The target was a DUF4262 domain-containing protein, with the sequence: MVPEDEIGPGFAYTIGLSHTHGASELAMFGLDVHAMHRMLNRLGAKSAAGTVLTEGQRHSDVADGHQVALRQVDLRWYRTFFGKAIGFYRRPPFPVSQVAWPDVDDRFHWEEQAEEGHRESQPQLWLPPSEHPVGTWTAEL

The starting design was a minibinder of 67 residues: MINLILINAAGKSKKEVEKLAKYLKEEDGDKNKKVKIIFKEIGGVLHSTLIFYSDDDVEDADFLEND

Structure prediction before any mutation:
């Protein structure tokens, strides 16, 4: 088990894909920091090379053995999670896609059949904050 | 301007975070990549932000300041 041996749950995101390539920024939550660093670099490199990343896509070459899913972030979350990106761009909205990772059975955290622990591992940032359940990522809102 | 990866973490000592940042920078393998670490204590808990960037990609120093 990794979480007890590492920095507690965190999140990561890119700044620059929109400025340089006109692409969505990428954000990832709740995974081991080494994995998030690696996966955001991989997916960001695909985007920088011209791959168009849009809502609803699945990508199988980012996480070893599993697909990741792209979901568009509701802009009302930006002040909660993306303060450095707001400071850099100064003029929202810049698009942000959440990169979701599945449980061991390839179920995503918004799916009813996902393991209960997995459902709280990541937020659902495509939902407006008013519709988001209270949990690990929203307890301080 | 190219990719910055910003990682937010909590609950580790400064030494542990510095070790993590060094490891991740070396894993990247890009000699032009740098890491900036921002520490902030909130309620007695140390919070850390790791920012991975290249000098060629960052013009605004405010972006690297503490929140």
């Amino acid at each position: 088990m990794v979480p007890e041996d590492e920095i507690g749950p965190g999140f990561a995101y890119t700044i620059g894909l929109s400025h340089t390539h006109g692409a969505s920024e990428l954000a990832m939550f709740g995974l081991d920091v080494h994995a998030m660093h690696r996966m955001l670099n991989r997916l960001g490199a695909k985007s920088a090379a011209g791959t168009v990343l849009t809502e609803g896509q699945r990508h199988s070459d980012v996480a070893d053995g599993h697909q990741v899913a792209l979901r568009q972030v509701d802009l009302r979350w930006y002040r909660t999670f993306f303060g450095k990106a707001i400071g850099f761009y100064r003029r929202p909205p810049f698009p942000v896609s959440q990169v979701a990772w599945p449980d061991v059975d390839d179920r995503f955290h918004w799916e009813e059949q996902a393991e209960e622990g997995h459902r709280e591992s990541q937020p659902q940032l495509w939902l407006p904050p008013s519709e988001h359940p209270v949990g690990t990522w929203t307890a301080e809102l | 301007m190219i990719n910055l990866i910003l990682i937010n973490a909590a609950g580790k000592s400064k030494k542990e975070v510095e070790k993590l940042a060094k490891y991740l920078k070396e894993e990247d393998g890009d000699k032009n990549k740098k890491v900036k670490i921002i520490f902030k204590e909130i309620g007695g808990v140390l919070h850390s932000t790791l920012i991975f960037y290249s000098d060629d990609d960052v013009e605004d120093a405010d972006f690297l300041e503490n929140d």

The site combined an exposed strand with neighboring helices. Binder residues L4, L6 and N8, in the first strand, formed backbone hydrogen bonds with target I15, Y13 and F11, respectively. On one side of this pairing, binder I5, I7, L20, Y23, L24 and F52 covered a target helix bearing V33, H34, H37 and L40. On the other, the binder's C-terminal region met target I15 and K84.

Each trial made one or two replacements in the best design so far, called the template. All structures and outcomes were computed, and none was tested by experiment.

## Trial 1: F63->Y

Incorporating F63->Y left predicted affinity about the same. In the binder's second helix, F63 had rested against target I15. Tyrosine instead lay against target F88 and formed a hydrogen bond to the backbone of G87, while binder L64 took up contacts with target I15 and K84. Either aromatic ring appeared acceptable here, and the starting design remained the template.

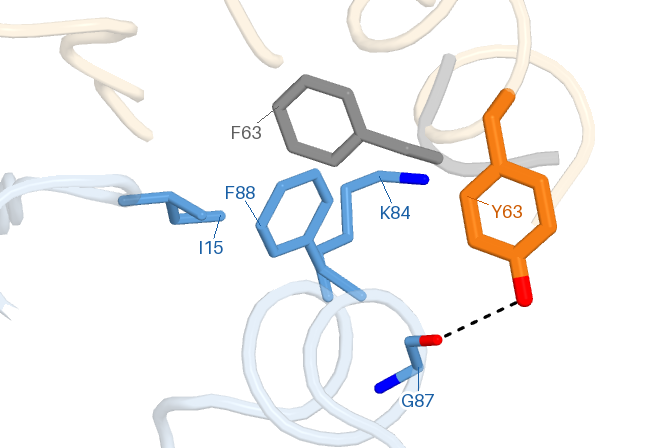
F63->Y near target I15, K84, G87 and F88, with the old side chain in gray, the new one in orange and target residues in blue. Dashes in these pictures mark polar contacts in a single prediction; the description keeps to bonds found in a majority of the models.

## Trial 2: D62->E

The D62->E variant was expected to bind more strongly than the template. D62, in the binder's second helix, had only grazed target R90, and the longer glutamate made no lasting contact. Elsewhere, binder I5, F63 and L64 gained packing against target N41, G87 and I15, respectively, although binder D67 lost its salt bridge to target K84. The benefit may therefore have been indirect. E62 was carried forward.

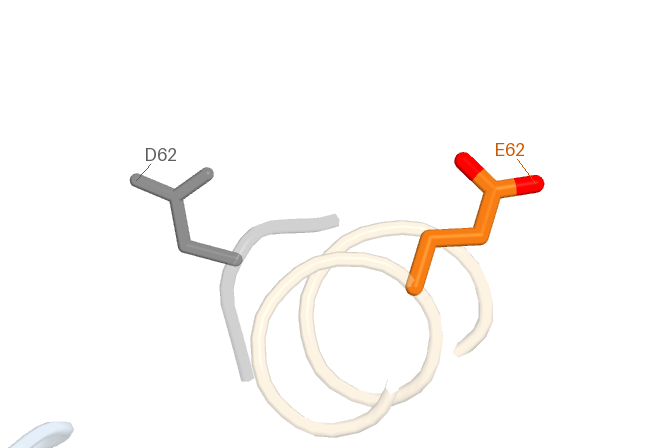
D62->E, with the old binder overlaid on the new pose and no target residue near enough to be drawn.

## Trial 3: I5->E

Under I5->E, modelled binding was far worse. From the binder's first strand, I5 had fitted against target H37, L40 and N41. With glutamate, the binder could not be placed reliably, so no new contacts could be assigned. A likely cause was the cost of removing water from a charged group in a space suited to a hydrocarbon side chain. The template kept I5.

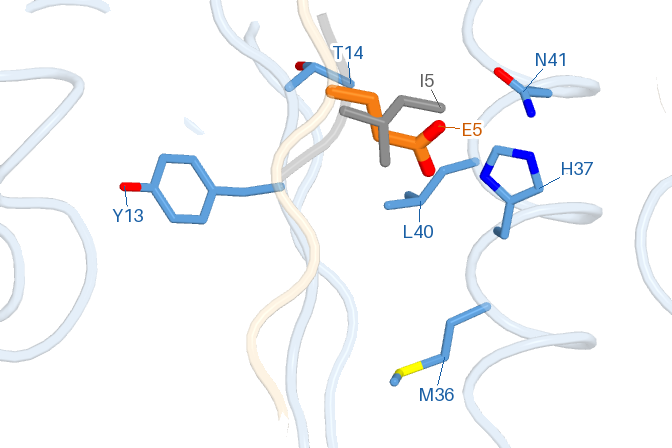
I5->E among target Y13, T14, M36, H37, L40 and N41.

## Trial 4: N8->E and D67->N

Together, N8->E and D67->N probably improved binding, according to the prediction. Binder E8 preserved both the backbone hydrogen bond and the packing that asparagine had made with target F11. At the binder's C terminus, D67 had brushed target K84 and G87, and N67 brushed only K84. Binder I7 lost contact with target A12. These small changes neither explained the gain nor showed which replacement produced it. Both entered the template.

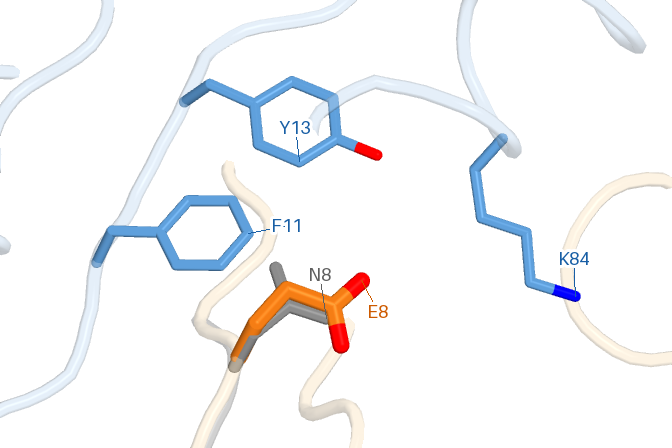
N8->E beside target F11, Y13 and K84.

## Trial 5: A9->L

With A9->L, the binder's predicted hold on the target tightened. A9, in the binder's first strand, had sat against target I7, whereas leucine made glancing contacts with target I7, G8, G10 and V33. Binder K12 gained packing with target G8 and lost a hydrogen bond to the backbone of target E6. The larger nonpolar side chain may have shielded more surface, though such light contacts were weak evidence. L9 was retained.

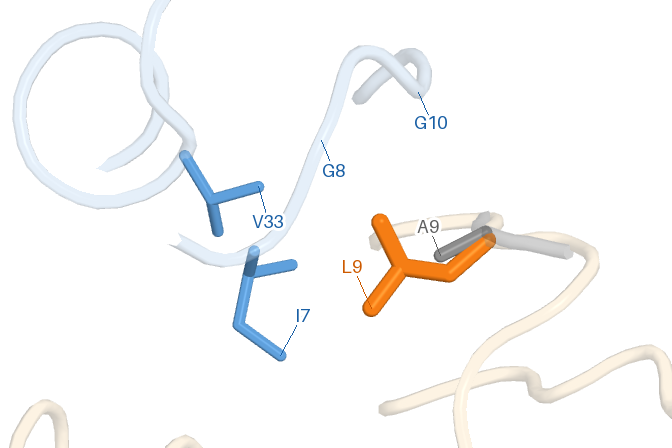
A9->L with target I7, G8, G10 and V33.

## Trial 6: L4->P and V17->A

The pair L4->P and V17->A was evaluated for its effect on binding, and the prediction was strongly unfavorable. Binder position 4 kept a backbone hydrogen bond to target I15, while position 17, in the first helix, had no stable target contact before or after. Binder E8 gained contacts with target Y13, and binder K12 left target G8.

The contacts did not account for so large a loss. Proline lacks an amide hydrogen and fits poorly into most strands, and alanine could have weakened packing within the binder, but the two effects were not separated. Neither replacement was kept.

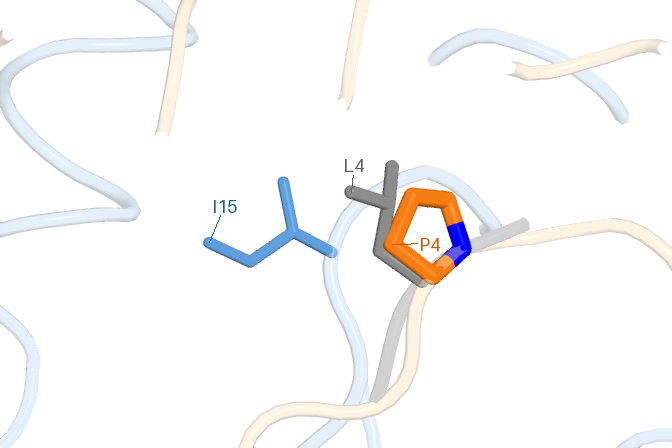
L4->P next to target I15.

## Trial 7: Y23->E and V58->E

Incorporating Y23->E and V58->E raised predicted affinity. In the binder's first helix, Y23 had leaned on target H34, and glutamate kept that contact while adding a hydrogen bond. Binder E27, one turn along, also gained a hydrogen bond to H34, and binder L24 reached target V33.

A carboxylate can accept a hydrogen bond from a histidine ring, which offered a plausible explanation. However, V58->E in the second helix could also have contributed, even though neither residue there engaged the target consistently. Both replacements joined the template.

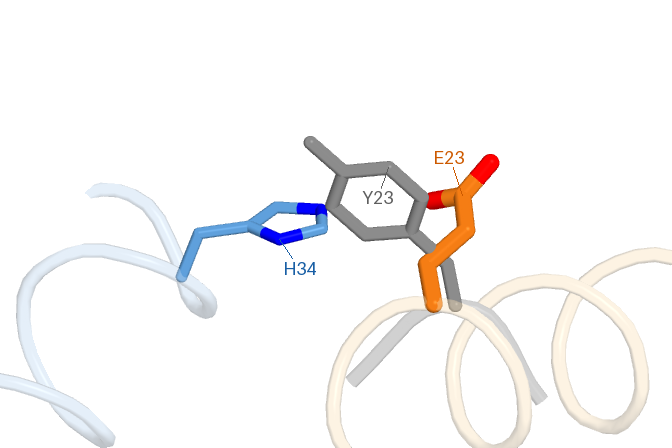
Y23->E beside target H34.

## Trial 8: I7->D and L24->W

For the variant with I7->D and L24->W, binding was expected to be far weaker than the template's. Binder I7 had extended from the first strand to target V33 and H37, but aspartate only skimmed target G10. In the first helix, binder W24 kept leucine's contacts with target V33 and H34 but lost H37. Binder I5 and L20 also lost some packing. A charge in this nonpolar cluster, an oversized ring, or both could have disturbed the fit. The template was unchanged.

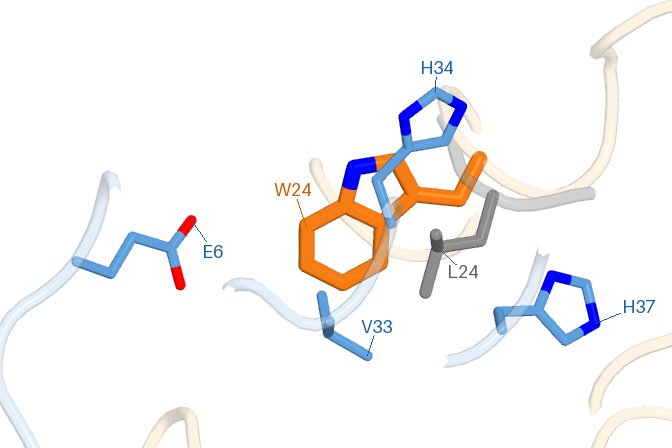
L24->W with target E6, V33, H34 and H37.

## Trial 9: I7->G and E16->D

Under I7->G and E16->D, computed binding was worse. Glycine at binder position 7 gave up the packing against target V33 and H37, leaving only marginal contact with F11 and A12. Binder D28 also lost contact with target H37. Position 16, in the binder's first helix, made no persistent contact with either acidic residue in place. Removal of the isoleucine side chain was thus the likelier cause, although it was not tested alone. Both replacements were discarded.

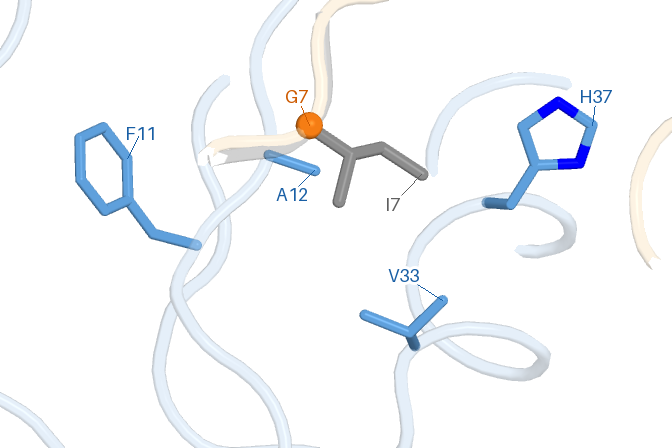
I7->G near target F11, A12, V33 and H37.

## Trial 10: F63->K

F63->K probably impaired binding, as modelled. In this template, the ring of binder F63 lay against target G87 and F88. Lysine found no stable partner, and binder L64 lost its backbone hydrogen bond to target K84, although binder T49 gained contact with that residue. Since tyrosine had been tolerated, the result suggested that this patch suited an aromatic ring better than a flexible, charged chain. F63 stayed.

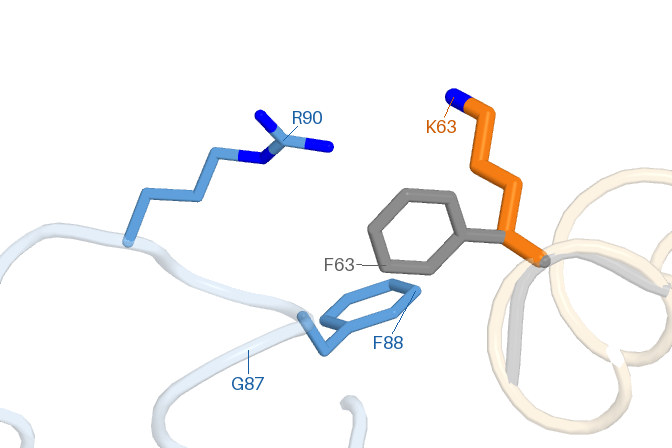
F63->K near target G87, F88 and R90.

## Trial 11: L6->Q

With L6->Q, the binder's modelled hold loosened. In the middle of the paired strand, binder L6 had contacted target Y13, I15 and K84. Glutamine preserved the backbone pairing and added a hydrogen bond to Y13, but no longer packed against I15. The new polar interaction apparently did not repay the loss of nonpolar contact and the cost of partly burying an amide. The template kept L6.

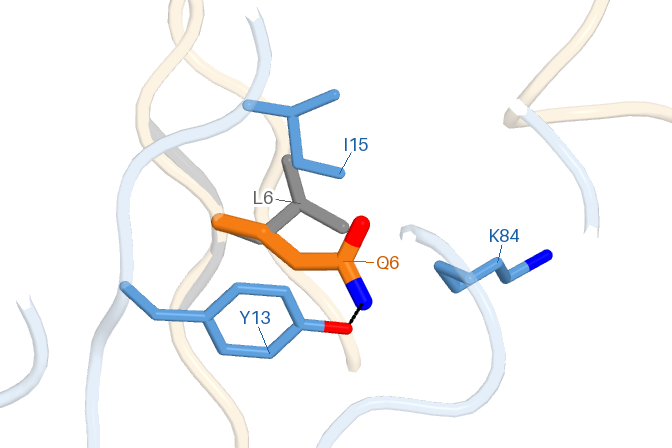
L6->Q among target Y13, I15 and K84.

## Trial 12: L20->M

When L20->M was evaluated, its predicted effect on binding was about neutral. From the binder's first helix, leucine had touched target V33 and H34. Methionine touched only V33, and binder I7 lost its own contact with that valine. A nonpolar side chain of similar size seemed to serve about equally well, and the template retained L20.

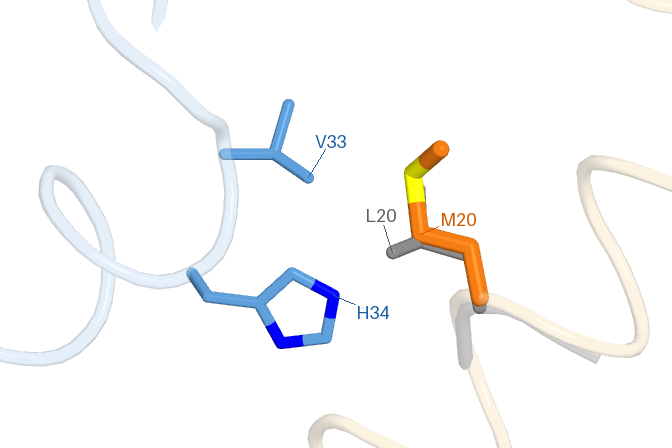
L20->M beside target V33 and H34.

## Trial 13: N3->Q and E27->H

Incorporating N3->Q and E27->H did not appreciably alter predicted affinity. In the binder's N-terminal loop, N3 had only brushed target I15, whereas the longer glutamine settled against target L17. In the first helix, binder H27 lost the hydrogen bond and packing that glutamate had made with target H34, and binder L24 and D28 also lost some packing. Gain and loss may have cancelled, or each may have mattered little. Neither replacement was adopted.

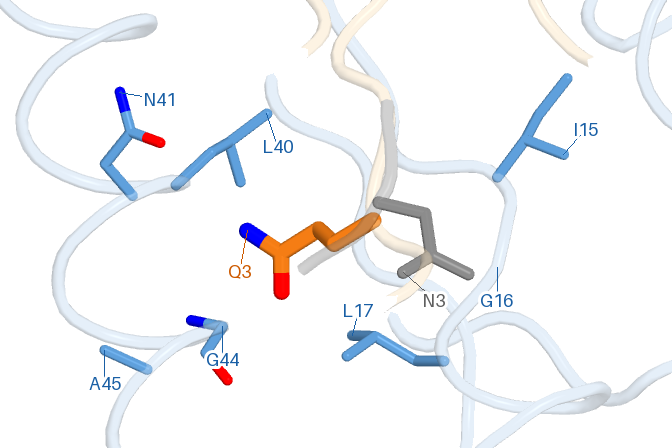
N3->Q with nearby target residues, including I15, G16 and L17.

## Trial 14: V45->A and L64->F

The variant carrying V45->A and L64->F was expected to bind more weakly than the template. Position 45, in the binder's third strand, had no sustained target contact in either form. In the second helix, binder F64 packed against target I15, K84 and F88 as leucine had, but lost the backbone hydrogen bond to K84. Binder E8 gained a hydrogen bond to target Y13 and a salt bridge to K84, evidently without compensating. The larger ring may have shifted the helix, or alanine may have weakened the binder's sheet. Both were set aside.

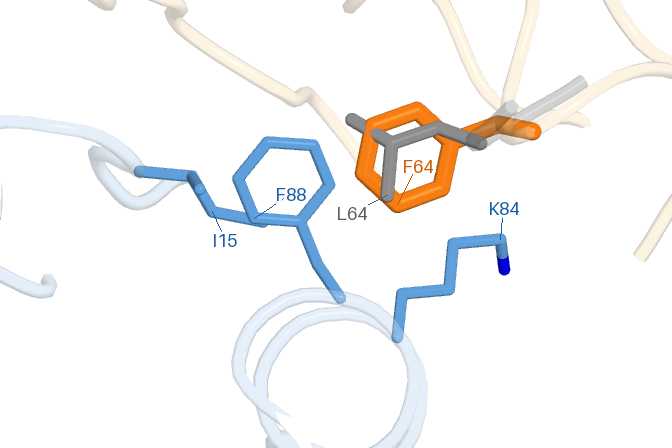
L64->F against target I15, K84 and F88.

## Trial 15: M1->S and D28->Q

Under M1->S and D28->Q, predicted binding was better. At the binder's N terminus, faint contacts with target L17, H21 and A48 gave way to a faint contact with T20. In the first helix, binder Q28 lay against target H37, as aspartate had. The pair removed a flexible nonpolar side chain and a negative charge, but the contacts gave no clear reason for the improvement. Both were carried forward.

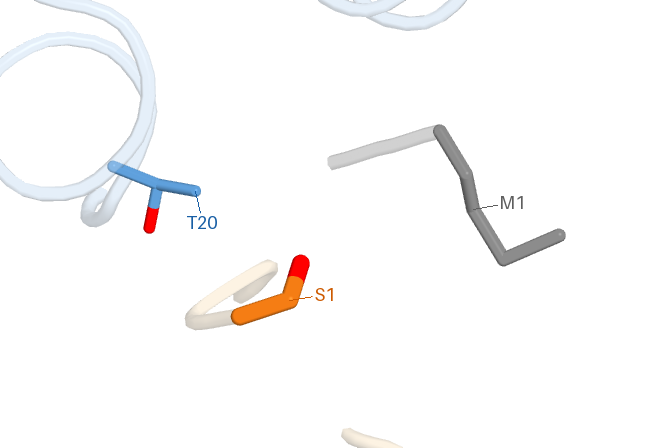
M1->S near target T20, with the old binder overlaid on the new pose.

## Trial 16: I7->V and V45->M

By the prediction, I7->V and V45->M probably made little difference to binding. Valine at binder position 7 kept contact with target V33 but fell short of H37. Binder V45 touched target I7 in this template, and methionine lost that contact. Binder E23 also lost its packing against target H34. Compared with the aspartate and glycine variants, this result suggested that a branched nonpolar residue preserved much of the role of binder position 7. The template was left as it stood.

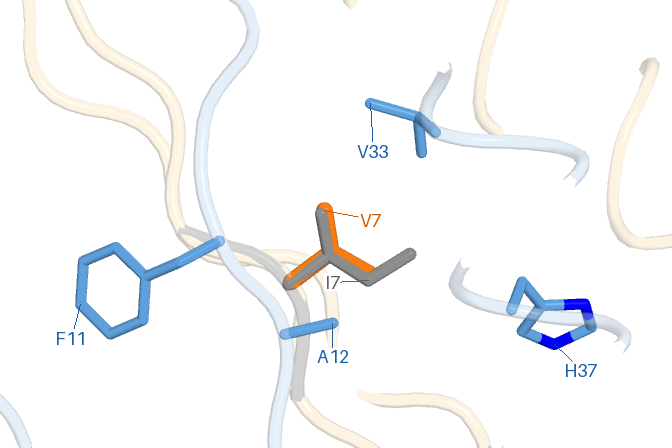
I7->V near target F11, A12, V33 and H37.

## The resulting design and the target's preferences

The best design overall came from trial 15: SINLILIELAGKSKKEVEKLAKELKEEQGDKNKKVKIIFKEIGGVLHSTLIFYSDDDEEDAEFLENN

It carried M1->S, N8->E, A9->L, Y23->E, D28->Q, V58->E, D62->E and D67->N. It was predicted to bind far better than the starting design, and its interface was modelled with confidence.

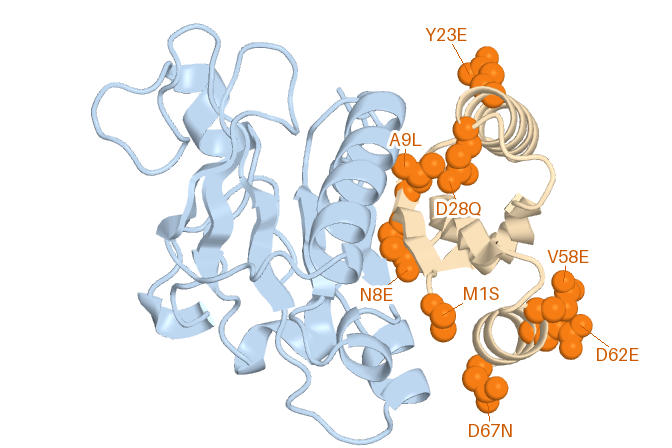
The whole final complex, with the target in pale blue, the binder in pale orange and side chains that differ from the start as orange spheres.

The predictions favored a binder strand paired through positions 4, 6 and 8 with target I15, Y13 and F11, and bearing nonpolar side chains on both faces. On one face, binder L6 met target Y13, I15 and K84. On the other, binder I5 and a branched nonpolar residue at position 7 met the target helix between V33 and N41, supported by leucine or methionine at binder position 20 and leucine at 24. Glutamates at binder positions 23 and 27 offered hydrogen bonds to target H34, though E27 appeared replaceable. Around target K84, G87 and F88, the models favored an aromatic ring at binder position 63 and leucine at 64.

The clearest things to avoid were glutamate at binder position 5, glutamine at 6 and lysine at 63, each of which put a charged or polar group in place of nonpolar packing. Proline at 4, aspartate or glycine at 7, and larger aromatic residues at 24 or 64 were also suspect, although each was tried only alongside another replacement. Overall, the predictions favored keeping the strand pairing and its nonpolar flanks intact and placing polar replacements around the rim.